# Designing a minibinder against a yeast glutaredoxin-like protein

How can a helical binder fit a surface where aromatic rings, charges of both signs and exposed backbone lie side by side? That is the problem posed by this loop-rich site on a glutaredoxin-like protein from the Candida/Lodderomyces clade.

Target: MSLIRQFSRHLYASSCVRGPAAFSLTFFTKDNCKLCSDAKMVLEKSLKSPTLKNANFIIKNVDIQALENREWFDKYCYDVPVLHIEKPGAKLKKFMHYLHEDDIIRELRSEQ

Starting binder, 74 residues: NVKEIEKILPARLYNFRNMLAQLSSREAYERNFKKFMRHVKKELKEAGSPKDEKRLYKKVKKEAEKLLEKFLSQ

Predicted starting complex, target first:
């Protein structure tokens, strides 16, 4: 017996990433921060590098001044910009303050 | 590594100045100075070089005090 009206299913297409697990990149930033905007440009340029073929990246931006991010504000308020790179099975890699394209690309090319 | 910490000191001081610029009272300036110096001390201790820790802490403190004084004198 079906009873309850059939619920609408959301039509979100889930994209499956085939192959290796995705690397997670989290960029911690705030408004009115010249160092932060400069670093974001470096990160964006690094991610466009042709040497990063077939890379599976998940990229998140975290505004440390947002109300839901108070823990990150307390941790990084004197440190932004901060970039976390998380690879399956590896220790967290952290870059802070001044980002360098070569360092980012080298880390993203490394398996572990 | 002490060399890496020394390279980032300008960014640390920039962030400290940026924080002070958003404050408006002597009490807030002084509280933030103390918080900043605790943050620096913790980072230097983790670098594991007691001799360089003392030198760099004094250097950062001197620069942070100059910034603090500018905001206190407004």
């Amino acid at each position: 017996m079906s009873l309850i009206r059939q619920f609408s299913r959301h039509l979100y297409a889930s994209s499956c990433v085939r192959g290796p697990a995705a690397f997670s990149l989290t960029f911690f930033t705030k408004d009115n921060c010249k160092l932060c905007s400069d670093a974001k440009m470096v990160l964006e340029k690094s991610l466009k590098s042709p040497t990063l073929k077939n890379a599976n990246f998940i990229i998140k931006n975290v505004d440390i001044q947002a109300l839901e991010n108070r823990e990150w504000f307390d941790k990084y308020c004197y440190d932004v910009p901060v970039l976390h790179i998380e690879k399956p099975g590896a220790k967290l890699k952290k870059f802070m303050h001044y980002l360098h394209e070569d360092d980012i690309i080298r880390e993203l090319r490394s398996e572990q | 590594n002490v060399k890496e910490i020394e390279k980032i000191l300008p960014a640390r001081l920039y962030n400290f100045r940026n924080m002070l610029a958003q404050l408006s009272s002597r009490e807030a300036y002084e509280r933030n100075f103390k918080k900043f110096m605790r943050h620096v001390k913790k980072e230097l201790k983790e670098a594991g070089s007691p001799k360089d820790e003392k030198r760099l802490y004094k250097k950062v403190k001197k620069e942070a005090e100059k910034l603090l004084e500018k905001f206190l004198s407004q």

All structures and swap outcomes here are computed predictions, not measurements. Each trial alters the incumbent, the best design so far.

## Trial 1: F16->I/Q22->N

On binder helix 1, F16 grazes target Y78 and Q22 grazes target Q65. Are these swaps predicted to improve or spoil binding?

Result: They are predicted to spoil it badly, leaving no reliable pose. Shorter side chains may fit poorly, but neither swap is isolated. The starting design stays.

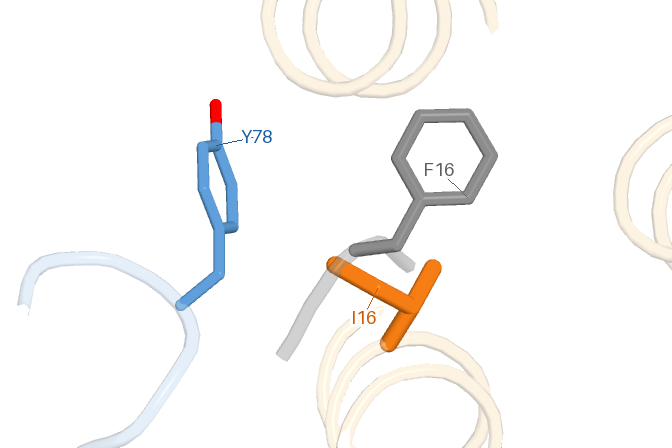
F16->I beside target Y78, with the old side chain gray, the new one orange and the target blue. Only one of the repeated predictions is pictured each time, with dashes for its possible hydrogen bonds; the description keeps to bonds found in a majority of the models.

## Trial 2: N32->M/F36->W

On binder helix 2, N32 hydrogen-bonds to target Y78 and F36 rests against it. What is the predicted effect on complex formation?

Result: It is predicted to be strongly disfavoured, with no trustworthy pose. Losing a polar partner or crowding the tyrosine could be responsible.

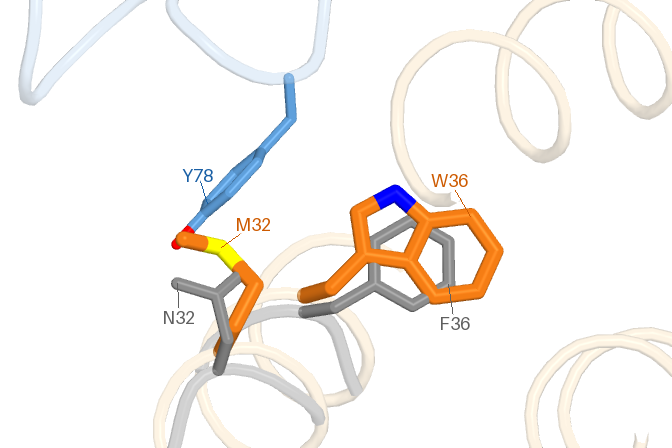
N32->M/F36->W beside target Y78.

## Trial 3: R12->M

Binder R12, on helix 1, forms a salt bridge with target D79 and a hydrogen bond with target H97. Is the variant expected to bind more tightly?

Result: Yes, predicted binding is far tighter, and this becomes the incumbent. M12 only brushes target Y78, D79 and H97. Binder F16 settles against target Y78, binder N15 replaces N18 in bonding to target K30, and binder A11 loses its backbone bond to target Y98. These contacts do not clearly explain the gain, though methionine may cost less to bury than arginine.

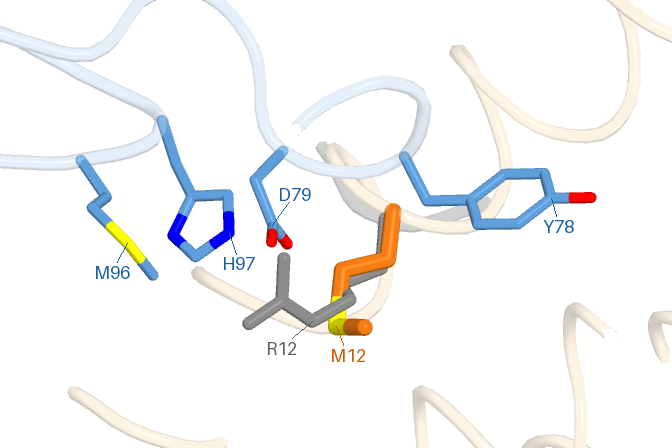
R12->M among target Y78, D79, M96 and H97.

## Trial 4: N15->A

Binder N15, on helix 1, lies against target Y78 and hydrogen-bonds to target K30 and the backbone of target Y78 and V80. Does the modelled variant bind less or more avidly?

Result: Far less avidly, by prediction, with no dependable pose. Alanine's methyl cannot make these bonds, suggesting that the amide anchors the helix.

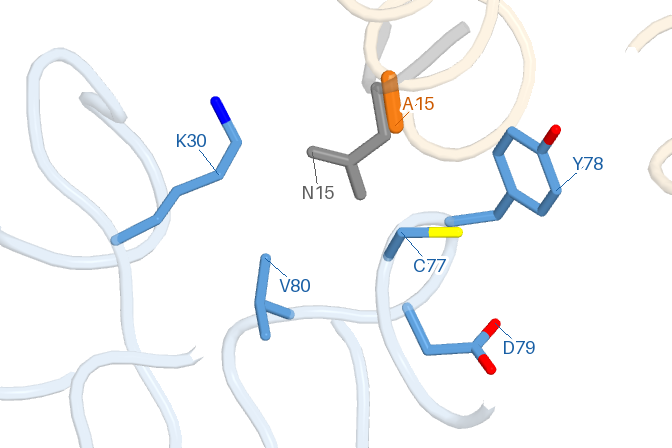
N15->A near target K30, Y78 and V80.

## Trial 5: Y14->P/E43->R

Binder Y14, on helix 1, bonds to the backbone of target K34 and leans on target L35. Binder E43, on helix 2, sits near the similarly charged target D79. Does predicted binding improve or suffer?

Result: Predicted binding suffers. P14 makes no lasting contact, while R43 salt-bridges to target D79 and touches target M96. Among other shifts, binder N15 releases target K30 and binder H39 releases target D79. Proline removes the ring and may distort the helix, plausibly outweighing the new charge pair.

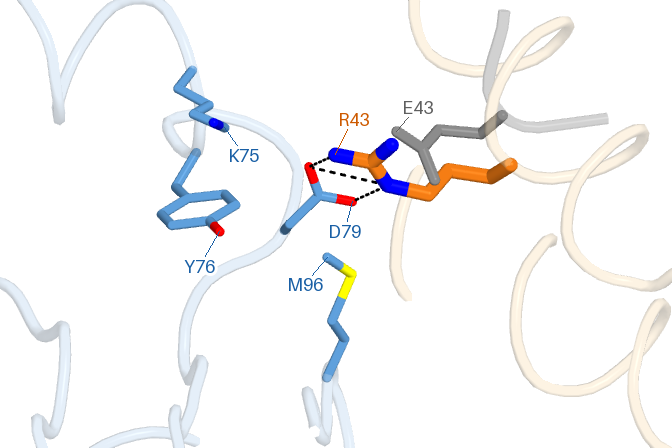
E43->R near target K75, Y76, D79 and M96.

## Trial 6: Y14->N

Here only binder Y14, the partner of target K34 and L35, changes. How should complex formation respond?

Result: It is predicted to be strongly disfavoured. N14 loses the backbone bond and scarcely reaches target L35. As with proline, the tyrosine's reach and broad surface are probably missed.

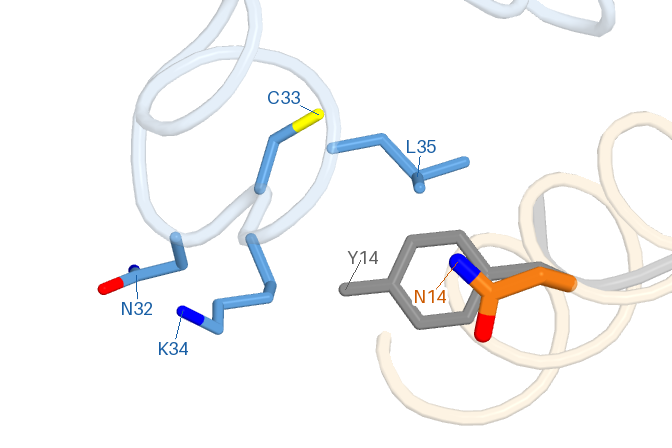
Y14->N beside target N32, C33, K34 and L35.

## Trial 7: I8->S/N32->D

Binder I8, on helix 1, rests on target H97, and binder N32 hydrogen-bonds to target Y78. Is tighter binding predicted?

Result: No, predicted binding is far weaker, with no credible pose. Lost nonpolar surface or added charge might matter in this sequence, but there are no contacts to settle it.

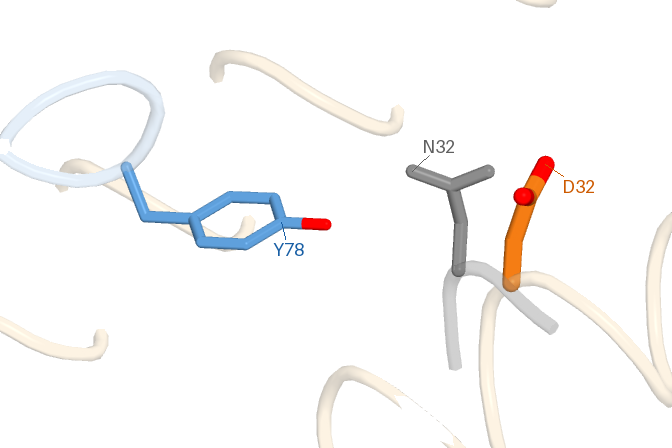
N32->D beside target Y78, with the variant laid onto the incumbent's pose.

## Trial 8: F16->L

Binder F16 lies against target Y78. Is the leucine variant expected to bind less or more avidly?

Result: About equally avidly, as modelled, so F16 stays. L16 only skims the tyrosine, suggesting that close ring packing here is dispensable.

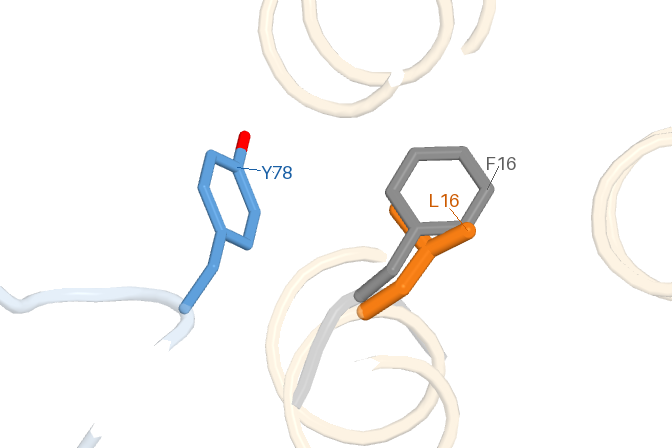
F16->L beside target Y78.

## Trial 9: I8->Q/P10->I/N15->K/M19->F

Along binder helix 1, I8 meets target H97, P10 grazes target Y98, N15 bonds to target K30, Y78 and V80, and M19 nestles against target F73, C77 and Y78. Do these swaps improve or spoil predicted binding?

Result: They spoil predicted binding severely, and no reliable pose emerges. Lysine is a suspect, since it replaces the amide with a positive charge near target K30, but any of the swaps could contribute.

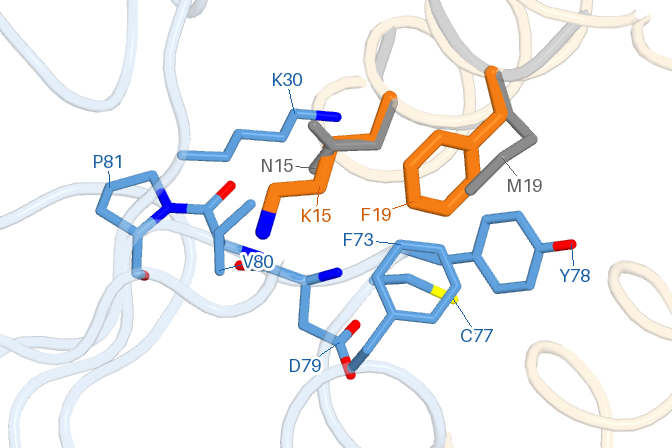
N15->K/M19->F near target K30, F73, C77 and Y78, superimposed on the incumbent's pose.

## Trial 10: K35->R/E43->G

On binder helix 2, K35 salt-bridges to target D74 and touches target Y78, while E43 lies near target D79. What is predicted for complex formation?

Result: It is predicted to be essentially unaffected, and neither swap is kept. R35 preserves both contacts and adds a bond to the backbone of target D74. G43 makes no stable contact, and binder F16 slips off target Y78. Small gains and losses may cancel.

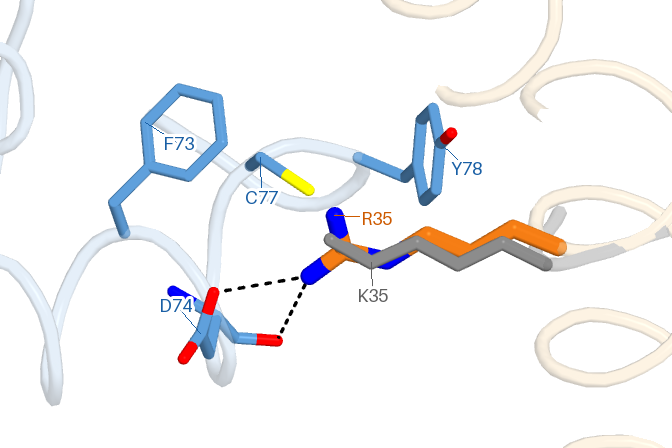
K35->R near target F73, D74, C77 and Y78.

## Trial 11: N18->Q/E43->R

Binder N18, on helix 1, scarcely reaches target K30 and N32, and binder E43 still faces target D79. Is the variant predicted to bind more tightly?

Result: Yes, it is predicted to bind more tightly and becomes the incumbent. Q18 hydrogen-bonds to target K30 and the backbone of target N32. R43 salt-bridges to target D79, lies against it and target M96, and bonds to the backbone of target K75. Longer reach and complementary charge may both help, although their shares are unknown.

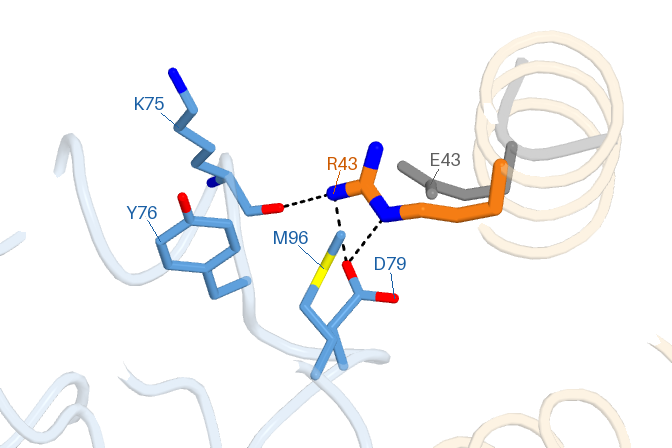
E43->R among target K75, Y76, D79 and M96.

## Trial 12: K7->Y/P10->Y/N15->I/M19->I

On binder helix 1, K7 and P10 brush target Y98, N15 bonds to target K30, Y78 and V80, and M19 covers target F73, C77 and Y78. Is modelled binding less or more avid?

Result: Modelled binding is far less avid. Y7 gains packing against target L35 and Y98, Y10 finds no steady partner, and I19 keeps methionine's neighbours. I15 touches target Y78 without hydrogen bonds, while binder A11 loses its packing and binder Y14 its bond. Extra nonpolar contact apparently cannot repay these losses.

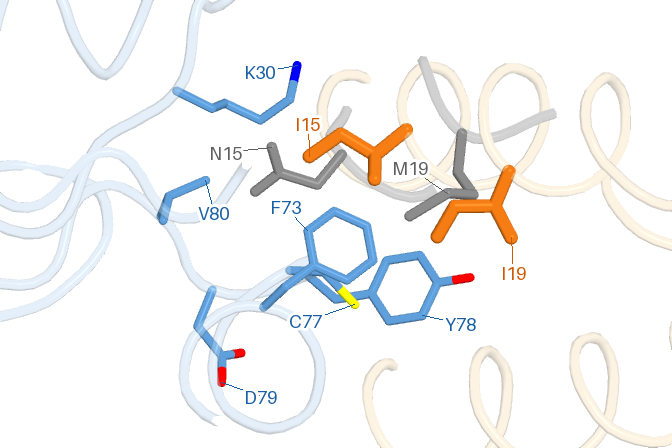
N15->I/M19->I near target K30, F73, C77, Y78 and V80.

## Trial 13: I8->S/R31->A/N32->D/K62->R

Binder I8 touches target H97, and binder N32 bonds to target Y78. Binder R31 (helix 2) and K62 (helix 3) have no steady target partners. Should we expect improved or spoiled binding?

Result: Binding is predicted to improve, and all four swaps carry forward. S8 keeps contact with target H97 and adds a hydrogen bond, while D32 still bonds to target Y78. Binder R43 loses packing against target D79 but retains the salt bridge.

Two of these swaps fared badly together in trial 7, so context matters. Removing binder R31 and changing K62 may act indirectly, or Q18 and R43 may now steady the binder. The contacts cannot decide.

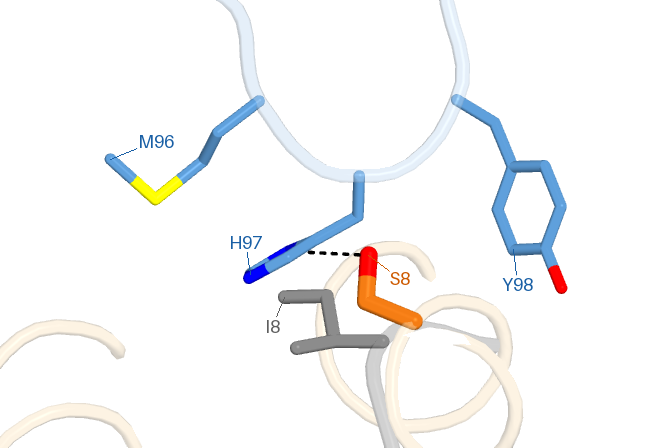
I8->S beside target M96, H97 and Y98.

## Trial 14: S8->D

Binder S8 touches and hydrogen-bonds to target H97. What should aspartate do to complex formation?

Result: It is predicted to leave it about unchanged, so S8 stays. D8 makes the same contacts, suggesting that either small polar group serves.

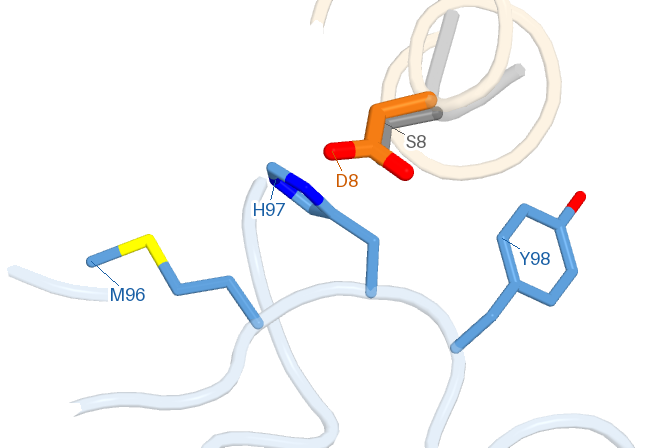
S8->D beside target M96, H97 and Y98.

## Trial 15: F16->W/F36->M/H39->V/R43->E

Binder F16, F36 and H39 flank target Y78. H39 also hydrogen-bonds to target D79, while binder R43 salt-bridges to that aspartate and touches target M96. Is tighter binding expected?

Result: No, much weaker binding is predicted. W16, M36 and V39 all still touch target Y78, but both bonds to target D79 vanish, and E43 puts a negative charge beside it. That mismatch is a likely cause, though no swap is isolated.

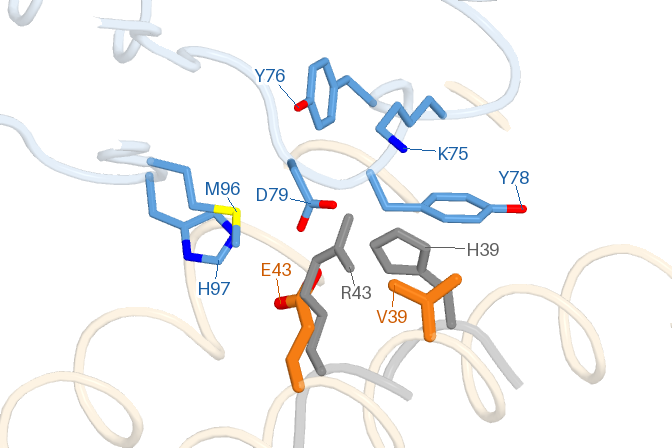
H39->V/R43->E near target Y78, D79 and M96.

## Trial 16: P10->M/A11->D/N15->W/R43->L

Binder P10 grazes target Y98, and neighbouring A11 fits against target H97 and Y98. Binder N15 bonds to target K30, Y78 and V80, and binder R43 pairs with target D79. Is predicted binding less or more avid?

Result: It is predicted to be far less avid, with no convincing pose. Burying aspartate, replacing the amide with a bulky ring and losing the salt bridge could each hurt.

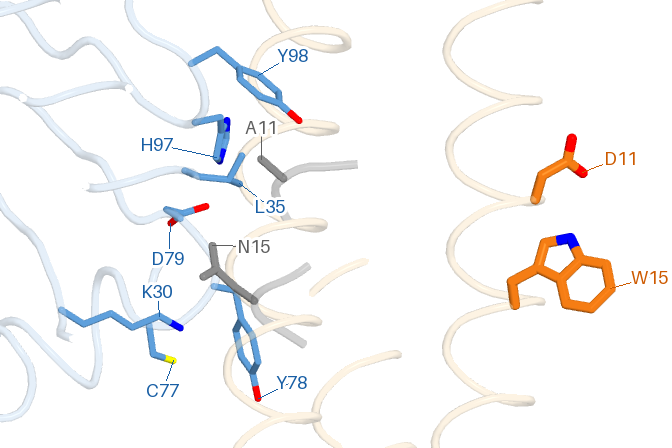
A11->D/N15->W near target K30, Y78, H97 and Y98, overlaid on the incumbent's pose.

## The final design: I8->S/R12->M/N18->Q/R31->A/N32->D/E43->R/K62->R

The best design comes from trial 13. Its interface is modelled with confidence, and its predicted binding is far better than that of the start.

Final sequence: NVKEIEKSLPAMLYNFRQMLAQLSSREAYEADFKKFMRHVKKRLKEAGSPKDEKRLYKKVKREAEKLLEKFLSQ

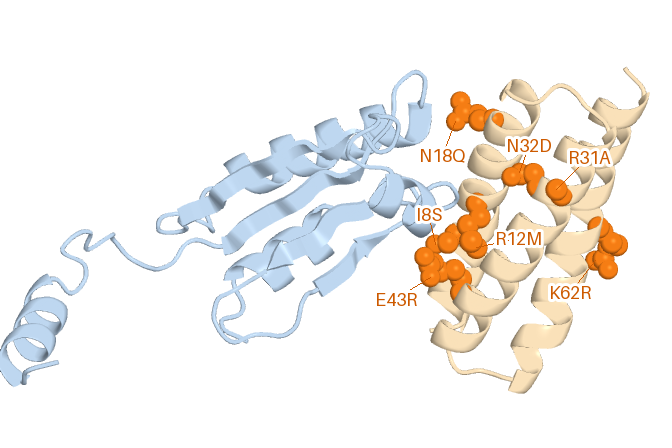
The final complex, with the target pale blue, the binder pale orange and side chains changed from the start as orange spheres.

## What this target wants

On binder helix 1, the predictions favour a compact amide, N15, bonding to target K30 and the backbone of target Y78 and V80. Every variant lacking it fares far worse. They also favour the reach of binder Y14 toward target K34 and L35, and methionine over arginine at position 12. Binder A11 and M19 supply nonpolar packing, though neither is tested alone. In the final background, position 8 accepts serine or aspartate beside target H97.

Binder F16, D32, K35, F36 and H39 surround target Y78, with leucine tolerated at 16 and arginine apparently so at 35. Near target D79, the predictions favour a hydrogen-bonding H39 and a positive R43 on the binder, the latter gained together with the longer amide of Q18.

The predictions argue against replacing binder N15 or Y14, placing an acid opposite target D79, and trading well-placed hydrogen bonds for bulk.